# Substitutions in a nanobody paratope facing a charged β-sheet surface of a TriTu-family immunity protein

The surface considered here poses a mixed chemical problem. Its strands present acidic and basic side chains in close alternation, so a charge placed on the binder may meet a partner or a like charge within a short distance. Between these charges lie small nonpolar patches, which offer burial only to side chains of suitable size and character. A binder must therefore satisfy charges and fill greasy ground at once.

The target was an immunity protein of the TriTu family from Myxococcaceae, and the sequence used may represent a single domain of it. The binder was a nanobody, a single antibody domain that engages its target mainly through three loops, CDR1 to CDR3. Structures and outcomes alike were computed by a prediction model, not measured, and real binding may differ.

Target sequence: MRTGILEAFHRWFSECGARLASPGVSIEFREVTNGDPRSARIDLESDSKLGRATVWETGLCDLELLDVETQEPLLYRHHEQLTPARLAAVLDEFAGHFGHPA

Starting nanobody sequence: EVQLVESGGGLVQPGGSLRLSCAASGYTFSLNDMGWYRQAPGKGREFVAAIRYNGRIYYADSVKGRFTISRDNSKNTVYLQMNSLRAEDTAVYYCAASSEDSIIIKYWGQGTQVTVSS

In silico complex, binder last:
Amino acid sequence: MRTGILEAFHRWFSECGARLASPGVSIEFREVTNGDPRSARIDLESDSKLGRATVWETGLCDLELLDVETQEPLLYRHHEQLTPARLAAVLDEFAGHFGHPA
Amino acid sequence: EVQLVESGGGLVQPGGSLRLSCAASGYTFSLNDMGWYRQAPGKGREFVAAIRYNGRIYYADSVKGRFTISRDNSKNTVYLQMNSLRAEDTAVYYCAASSEDSIIIKYWGQGTQVTVSS
Repeated sequence: MRTGILEAFHRWFSECGARLASPGVSIEFREVTNGDPRSARIDLESDSKLGRATVWETGLCDLELLDVETQEPLLYRHHEQLTPARLAAVLDEFAGHFGHPA
Repeated sequence: EVQLVESGGGLVQPGGSLRLSCAASGYTFSLNDMGWYRQAPGKGREFVAAIRYNGRIYYADSVKGRFTISRDNSKNTVYLQMNSLRAEDTAVYYCAASSEDSIIIKYWGQGTQVTVSS
């Protein structure tokens, strides 16, 4: 059985990502099951930054970060052909923008 | 396919008020972040206000306390109530929206002129 990238994303959130929730930082995980390809995402919000990481079942991932005050993009990063292990590393690095250890 | 149409701009005296509206068409905007930007002659486009799909609201410091953003998802419309207008608020105001998949603005309206009397 091939482990799906969205299953890996959900596992990352359950084991690591949920710990990012803290005073002043909120995180929400959501699956988009009616899309083709299917996808999942996290939304992160703090007093200074808005972030979204979106992962499609095809192994694509978009990382987006905005400044709250100006709404200007601070980061856009696109990844392709991610494996579960590489996805975890990518998500850990992204979450680091919200002041939390990997 | 997605269209944003602003209305409500005009000429107003300093201290006055205007209410801008932005009607969206194409598909349901309840999942999109929406906002207002403005551009004065010879300047870059600057952020004014945003309202996220989850209802969270952000303002630029220069308008905080004077402007109020709101949305009516049943009408696919976002509003900007502008009070205590100043000459420096003179600009073309643009409605903006993200796509469902992104927090980055993808769609822009054509703009509506706001002029605070000289």

Residues were numbered sequentially along each chain. On the target, the charged strand residues included Glu28, Arg30, Arg41, Asp43, Glu45, Arg52 and Glu64, with Leu50, Leu66 and Tyr76 among the less polar ones; Val68 and Gln71 lay in a neighbouring loop. In the starting model, the binder's CDR2 residues Arg52 and Arg56 formed salt bridges with target Glu45, while CDR3 residue Ile103 packed against target Leu50 and Leu66. Each variant below was compared with the best design available at that point, termed the baseline.

1. The first variant carried p.Ser102Gly, in CDR3. Set against the starting design on predicted binding, the advantage went to the variant, which became the baseline. The serine had hydrogen-bonded to target Glu64. Glycine, having no side chain, could not do so, but its backbone hydrogen-bonded to target Arg52, a contact previously made by the backbone of binder Glu100. Nearby, binder Asp101 gained a salt bridge with target Arg41, and the backbone of Ile104 gained a hydrogen bond to Glu64. These new neighbouring contacts may have outweighed the lost serine contact.

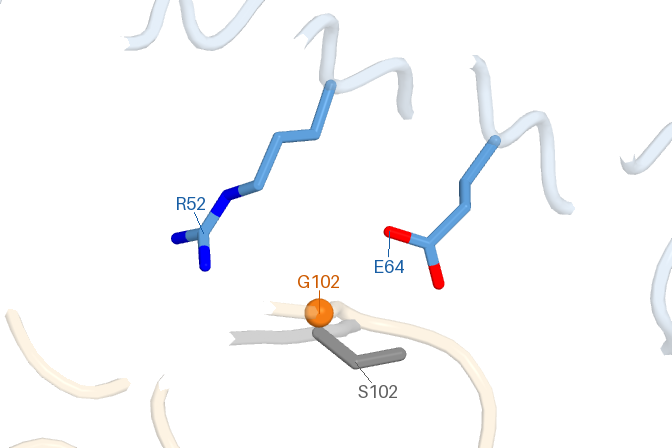
Close-up of p.Ser102Gly, with the old side chain in gray, the new residue in orange and target residues Arg52 and Glu64 in blue. The close-ups each come from a single predicted structure, whose polar contacts are dashed; the discussion ignores those that don't recur across predictions.

2. The next variant carried p.Ile103His, in CDR3. After this mutation, the binder was predicted to hold the target far more loosely than the baseline did, and the baseline stood. Ile103 had packed on target Leu50, Gly51, Arg52, Glu64 and Leu66, and its backbone had hydrogen-bonded to Glu64. With histidine, the model could not place the binder reliably, so no replacement contacts can be described. A plausible inference is that the polar imidazole ring was a poor substitute for an aliphatic side chain between two leucines.

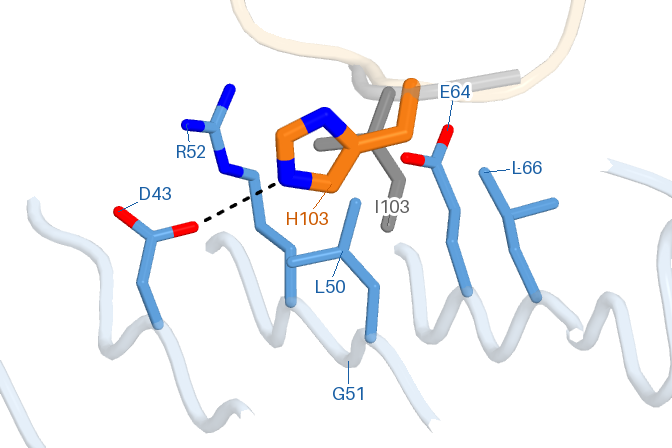
Close-up of p.Ile103His, with target residues Asp43, Leu50, Gly51, Arg52, Glu64 and Leu66.

3. The same position was then changed by p.Ile103Lys. The computed result was a large deterioration in binding, and the mutation was not carried forward. The isoleucine contacts at stake were those just described: packing across Leu50, Gly51, Arg52, Glu64 and Leu66 of the target, plus the backbone hydrogen bond to Glu64. Once again no dependable placement was obtained. Lysine might have been expected to find a partner in the acidic Glu64, but its charge would also have had to sit among nonpolar residues and near the basic Arg52, which probably counted against it.

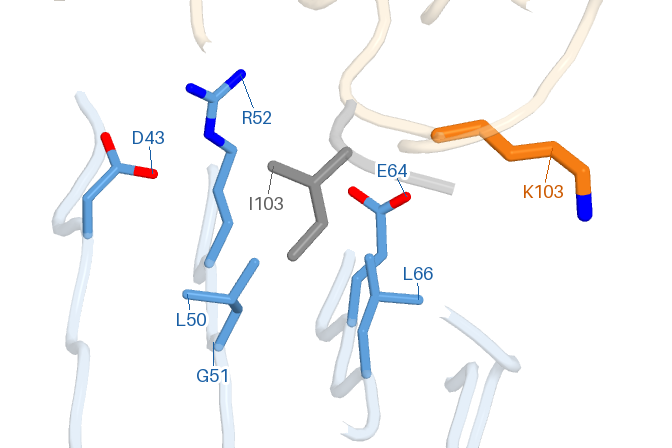
Close-up of p.Ile103Lys, laid onto the earlier design's pose, with target residues Asp43, Leu50, Gly51, Arg52, Glu64 and Leu66.

4. The following variant carried p.Ile104Lys, one residue further along CDR3. Put simply, the mutation was predicted to make the binder stick to the target much less tightly, and the baseline was retained. Ile104 had packed on target Glu64, Leu66, Pro73 and Tyr76, with a backbone hydrogen bond to Glu64. The lysine variant yielded no trustworthy arrangement of the two proteins. The likely cost was the exchange of a nonpolar side chain for a charged one beside Leu66, Pro73 and Tyr76.

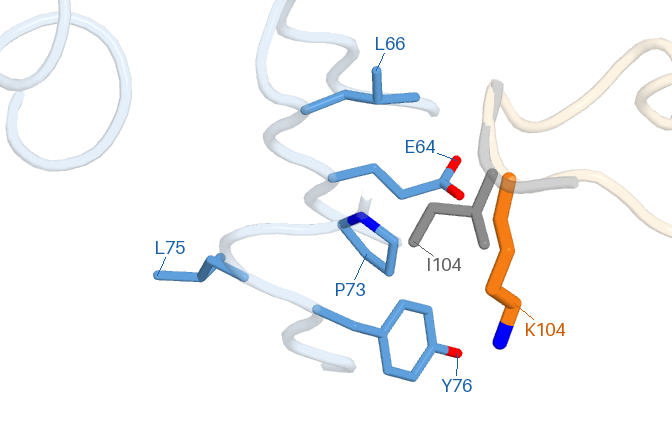
Close-up of p.Ile104Lys, with target residues Glu64, Leu66, Pro73, Leu75 and Tyr76.

5. Attention returned to position 103 with p.Ile103Leu. When leucine was put into the binder, its predicted affinity for the target held at about the baseline level, and the baseline was kept. Leucine reproduced every contact of isoleucine, including the backbone hydrogen bond to Glu64. Elsewhere the changes were mixed: binder Arg52 lost its salt bridge with target Asp43 but gained a hydrogen bond to Gln71, while binder Asp33 gained a salt bridge with target Arg52 and binder Tyr53 lost its hydrogen bond to Glu28. The near-tie is consistent with the two side chains being isomers of equal size and similar nonpolar character.

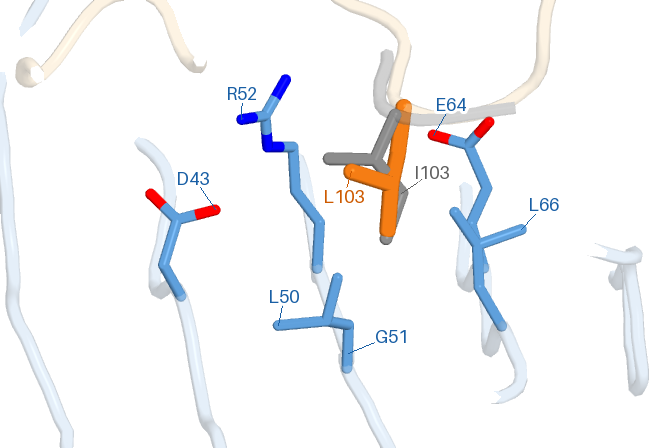
Close-up of p.Ile103Leu, with target residues Asp43, Leu50, Gly51, Arg52, Glu64 and Leu66.

6. The next variant carried p.Glu100Asp, near the start of the CDR3 contact region. Between variant and baseline, predicted binding was roughly a tie, and the mutation was not adopted. The contact made by Glu100 was a backbone hydrogen bond to target Arg41, and Asp100 kept it. Because the side chain was not itself in contact, shortening it by one carbon while preserving its charge might be expected to matter little. Binder Asp101 nevertheless lost its salt bridge with Arg41, and Tyr53 its packing on Arg30, losses that the near-equal outcome does not obviously reflect.

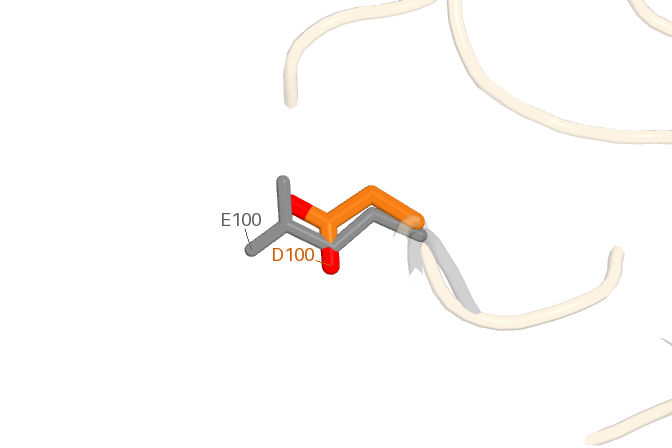
Close-up of p.Glu100Asp, with no target residue close enough to be drawn.

7. In CDR2, p.Tyr58Val was examined. After this mutation, the binder was expected to hold on to the target far more loosely than the baseline did, which therefore remained in place. Tyr58 had combined a hydrogen bond to target Glu45 with packing on Glu45, Leu50 and Val68. Valine kept only a marginal contact with Val68. Although nonpolar, it is smaller than tyrosine and has no hydroxyl group, so the loss of both reach and hydrogen bonding offers a reasonable explanation.

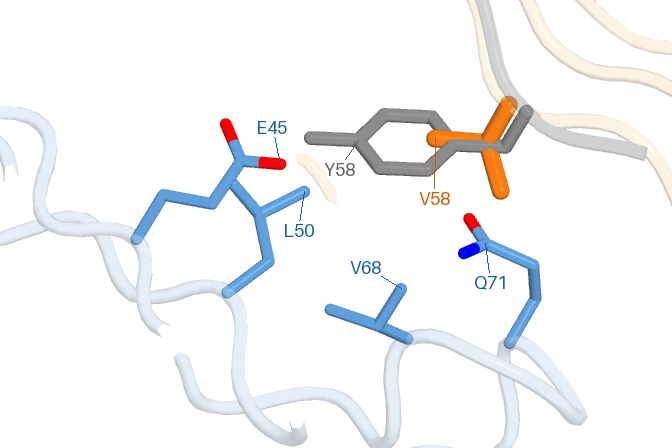
Close-up of p.Tyr58Val, with target residues Glu45, Leu50, Val68 and Gln71.

8. The glycine introduced earlier in CDR3 was replaced through p.Gly102Ala. The model indicated that binding deteriorated, and Gly102 was retained. The backbone of Gly102 had hydrogen-bonded to target Arg52. In the alanine variant that bond was absent, leaving slight contact with Arg52 and Glu64. Tyr53 of the binder also lost its hydrogen bond to Glu28 and its packing on Asp43, while binder Arg56 gained a hydrogen bond to target Ser26. The lost backbone bond may have contributed, since alanine's methyl group offered little in return.

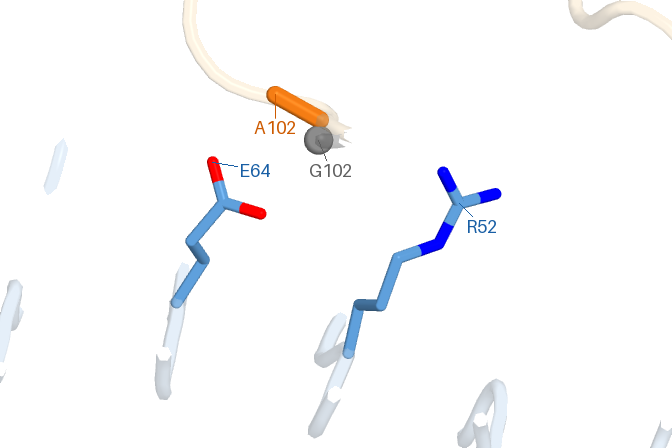
Close-up of p.Gly102Ala, with target residues Arg52 and Glu64.

9. A much larger residue was placed at the same position by p.Gly102Phe. Put simply, this variant was predicted to stick to the target about as well as the baseline, which was left unchanged. The backbone hydrogen bond from Gly102 to Arg52 was again lost, but the phenylalanine side chain packed on target Asp62 and Glu64. Phe47, in the binder framework, also gained packing on Glu69. The new packing may have offset the lost hydrogen bond, something the small alanine could not do.

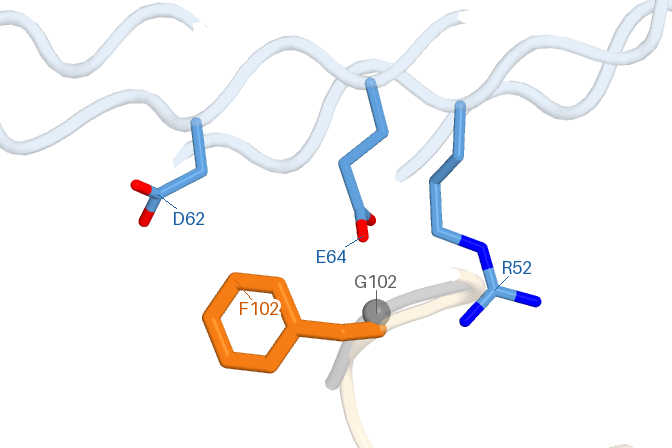
Close-up of p.Gly102Phe, with target residues Arg52, Asp62 and Glu64.

10. The next variant carried p.Tyr53Asp, in CDR2. When aspartate was put into the binder, its computed affinity for the target stayed about level, and tyrosine was kept in the baseline. Tyr53 had hydrogen-bonded to target Glu28 and Asp43 and packed on Arg30 and Asp43. Asp53 instead formed salt bridges with Arg30, Arg41 and Arg52 of the target. Binder Arg52, meanwhile, exchanged its salt bridge with Asp43 for a hydrogen bond to Gln71. New charge pairing thus appears to have roughly compensated for the loss of the tyrosine contacts.

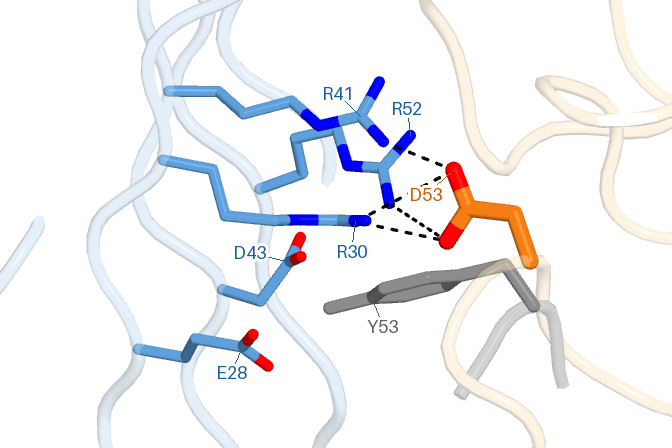
Close-up of p.Tyr53Asp, with target residues Glu28, Arg30, Arg41, Asp43 and Arg52.

11. In CDR3, p.Asp101Arg reversed a charge. On predicted binding, the advantage lay heavily with the baseline, and Asp101 was preserved. The aspartate had formed a salt bridge with target Arg41, packed on Trp56 and made a backbone hydrogen bond to Thr54. Arg101 kept none of these, making only a backbone hydrogen bond to target Arg52. Placing a positive charge where a negative one had paired with Arg41 was probably unfavourable. A new salt bridge between binder Asp33 and target Arg52 did not rescue the prediction.

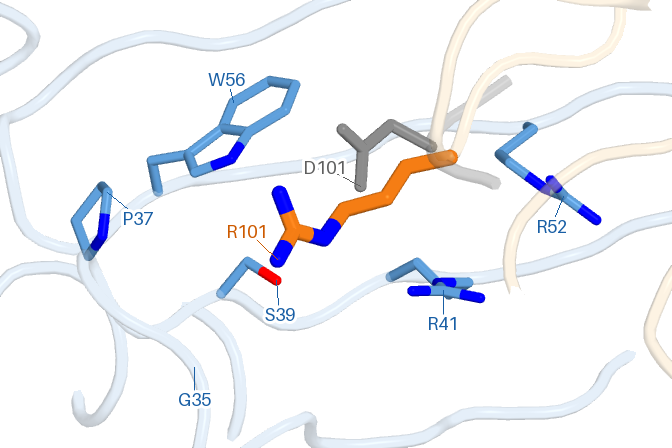
Close-up of p.Asp101Arg, with target residues Gly35, Pro37, Ser39, Arg41, Arg52 and Trp56.

12. Position 103 was revisited with p.Ile103Gln. After this mutation, the binder was modelled as holding the target more loosely than the baseline did, and isoleucine stayed. Gln103 retained the backbone hydrogen bond to Glu64 and packed on that residue, but lost the packing on Leu50, Gly51, Arg52 and Leu66. The whole binding pose also shifted, and binder Asp101 lost its salt bridge with Arg41. Glutamine is uncharged but polar, which plausibly made it a poor match for the leucines that isoleucine had covered.

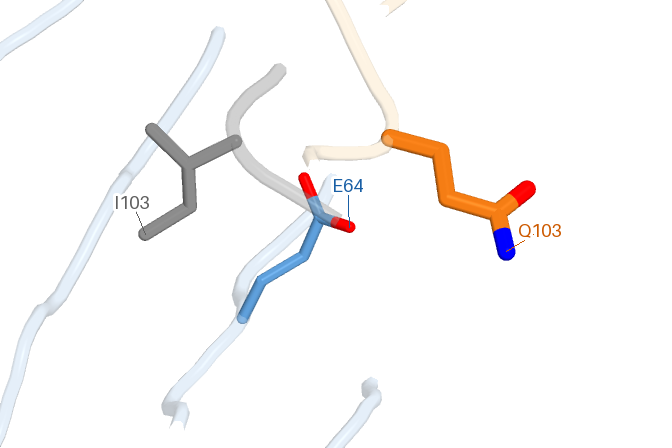
Close-up of p.Ile103Gln, with the old binder laid onto the new pose and target residue Glu64.

13. An acidic residue was tested at this site as p.Ile103Asp. Binding was predicted to deteriorate greatly, and the baseline did not change. The isoleucine packing on Leu50, Gly51, Arg52, Glu64 and Leu66 was at stake, as was the backbone hydrogen bond to Glu64. No reliable complex was predicted from which new contacts could be read. Aspartate is short and negatively charged, so it would have been ill suited both to the nonpolar patch and to the neighbouring Glu64.

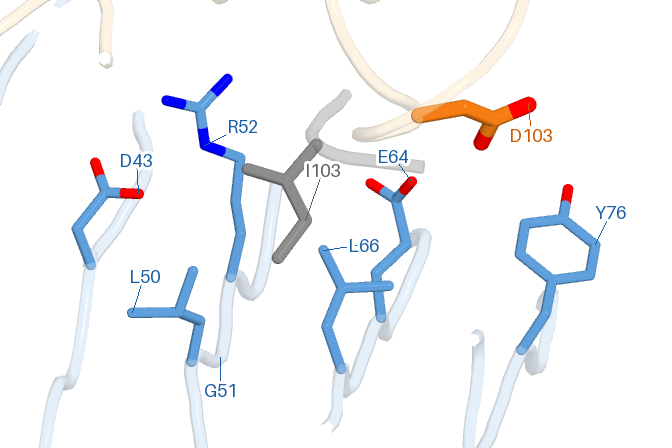
Close-up of p.Ile103Asp, laid onto the earlier design's pose, with target residues Asp43, Leu50, Gly51, Arg52, Glu64, Leu66 and Tyr76.

14. The next variant carried p.Ala50Val, at the beginning of CDR2. Put simply, the mutation was predicted to make the binder stick to the target more tightly, and it was carried forward alongside Gly102. Ala50 had made only slight contact with target Gln71, whereas Val50 packed on it. The larger nonpolar side chain probably improved the fit against the uncharged part of Gln71. Binder Asp61 came close to the like-charged Glu69 of the target, but this did not cancel the predicted gain.

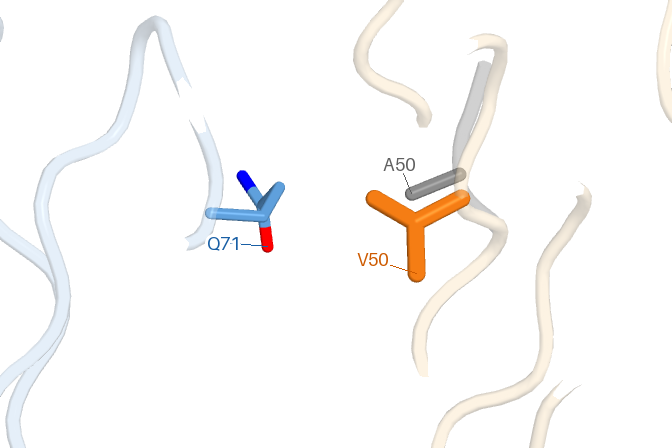
Close-up of p.Ala50Val, with target residue Gln71.

15. With Val50 in the baseline, p.Ile103Leu was examined again. When leucine was put into this binder, predicted affinity for the target fell, and Ile103 was kept. Leucine once more preserved the packing on Leu50, Gly51, Arg52, Glu64 and Leu66, together with the backbone hydrogen bond to Glu64. The recorded difference lay elsewhere: binder Asp101 lost its salt bridge with target Arg41. That loss may have contributed, but the contacts at position 103 do not explain why the same mutation had come out level before.

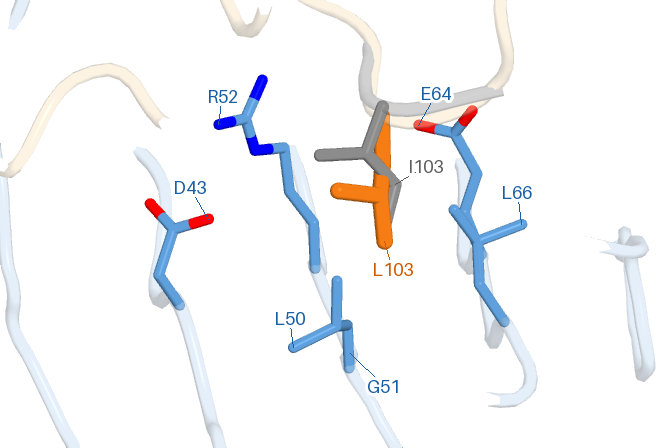
Close-up of p.Ile103Leu in the later baseline, with target residues Asp43, Leu50, Gly51, Arg52, Glu64 and Leu66.

16. Position 53 was changed again, now by p.Tyr53Trp. Comparison with the baseline gave the variant the advantage in predicted binding, and Trp53 joined Gly102 and Val50 in the new baseline. Tyr53 had hydrogen-bonded to target Glu28 and Asp43 while packing on Arg30 and Asp43. Tryptophan gave up both hydrogen bonds but packed on Glu28, Arg30 and Asp43. Its larger aromatic surface probably compensated for the missing hydroxyl group. The close approach of binder Asp61 to target Glu69 also disappeared.

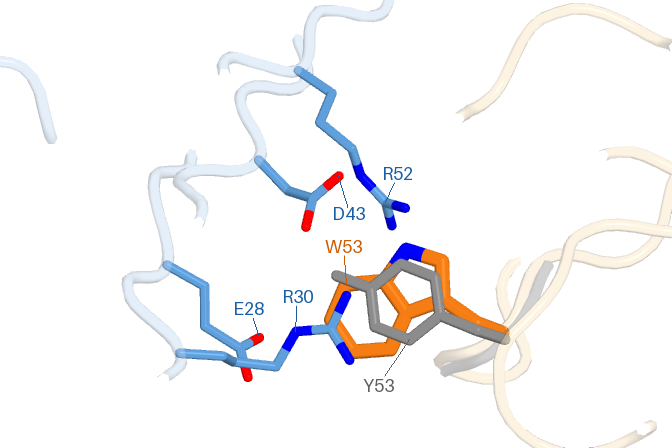
Close-up of p.Tyr53Trp, with target residues Glu28, Arg30, Asp43 and Arg52.

17. At the start of CDR2, p.Val50Met followed. After this mutation, the binder was predicted to hold the target more loosely than the baseline did, and Val50 remained. Both residues packed on target Gln71, and no other contact was recorded as gained or lost. The contacts therefore do not account for the result. One tentative possibility is that methionine, being longer and more flexible, fitted this position less well than the compact, branched valine.

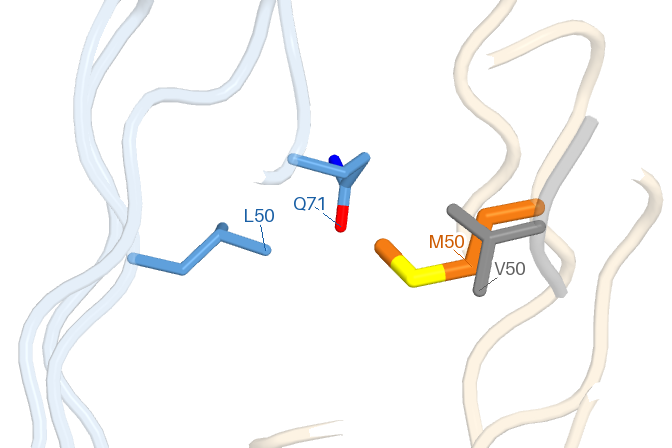
Close-up of p.Val50Met, with target residues Leu50 and Gln71.

18. A small polar residue was introduced by p.Tyr58Ser, in CDR2. The computed outcome was a severe deterioration in binding, and tyrosine was retained. Tyr58 had hydrogen-bonded to target Glu45 and packed on Leu50 and Val68; Ser58 made only faint contact with Gln71. Binder Arg52 also lost its salt bridge with Glu45, though it gained a hydrogen bond to Gln71. Serine retains a hydroxyl group but lacks the aromatic ring, so it was probably too small to replace either tyrosine contact.

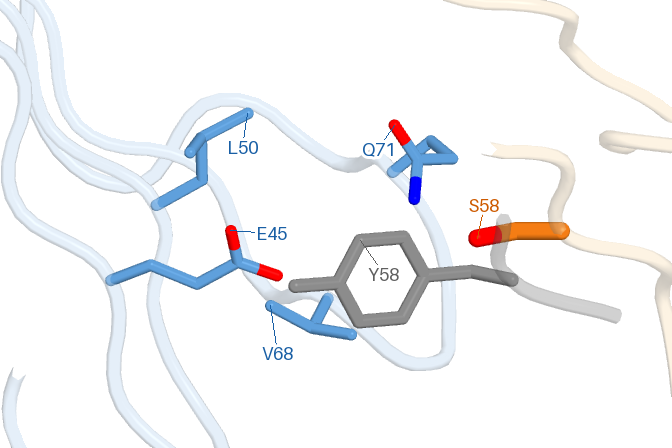
Close-up of p.Tyr58Ser, with target residues Glu45, Leu50, Val68 and Gln71.

19. The same tyrosine was then replaced by p.Tyr58Arg. Put simply, the binder was predicted to stick to the target much less tightly, and the baseline stood. Arg58 formed a salt bridge with target Glu45 and still packed on Val68, but no longer on Leu50. Around it, binder Arg52 lost its own salt bridge with Glu45, Asn54 lost its hydrogen bond to the same residue, and Val50 lost its packing on Gln71. The added positive charge may have competed with existing partners of Glu45 instead of supplementing them.

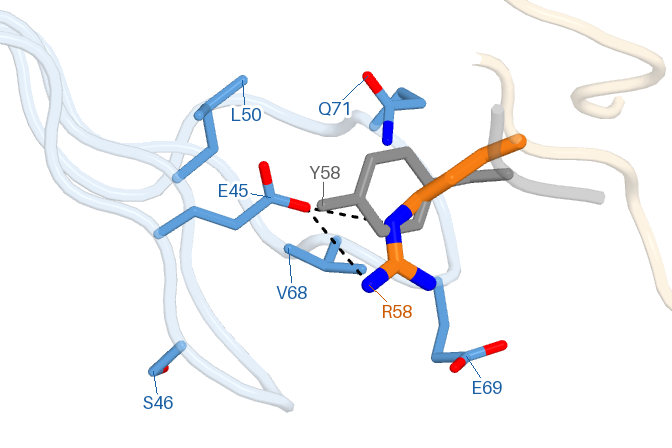
Close-up of p.Tyr58Arg, with target residues Glu45, Ser46, Leu50, Val68, Glu69 and Gln71.

The best design overall was thus the starting nanobody with p.Ser102Gly + p.Ala50Val + p.Tyr53Trp. It was predicted to bind far better than the starting design, and its interface was modelled with confidence.

Final nanobody sequence: EVQLVESGGGLVQPGGSLRLSCAASGYTFSLNDMGWYRQAPGKGREFVAVIRWNGRIYYADSVKGRFTISRDNSKNTVYLQMNSLRAEDTAVYYCAASSEDGIIIKYWGQGTQVTVSS

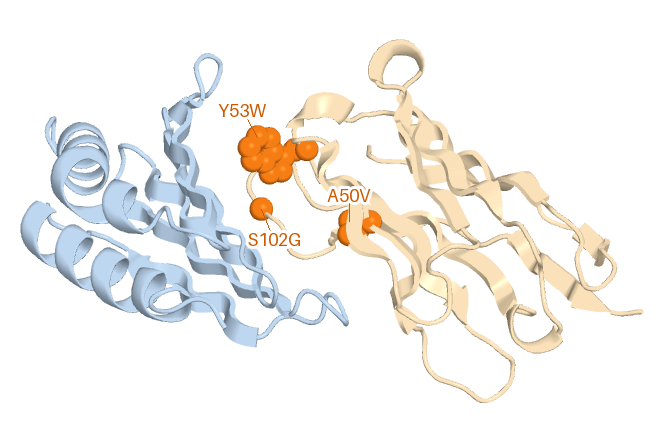
The whole final complex, with the target in pale blue, the binder in pale orange and the side chains that differ from the start shown as orange spheres.

Taken together, the predictions favored a binder that covers the nonpolar patches of this target while matching its charges one by one. Binder position 103 called for an aliphatic side chain against target Leu50 and Leu66. Isoleucine was the safest choice, leucine was level in one background and worse in another, and polar or charged replacements were worse or much worse. Position 104 likewise appeared to need a nonpolar residue near Leu66, Pro73 and Tyr76, although only lysine was tried there.

Position 58 favored tyrosine, which joined a hydrogen bond to Glu45 with packing on Leu50 and Val68; valine, serine and arginine each failed to reproduce that combination. Position 53 was more tolerant: aspartate matched tyrosine, and tryptophan surpassed it in a later background. At position 50, valine was favored over both alanine and methionine, which suggests a compact nonpolar side chain beside Gln71.

An acidic residue at position 101 suited target Arg41, and reversing its charge was strongly disfavored. Position 102 followed no simple size rule, since glycine was favored over serine and alanine while phenylalanine came out level. Position 100 accepted aspartate in place of glutamate. Binder Arg52, Asn54 and Arg56 all engaged Glu45 in the final model, but they were never varied, so their importance rests on contacts alone. Above all, the predictions advise against placing polar or charged groups over the leucine patch, and against adding a charge without regard to the partners already in place.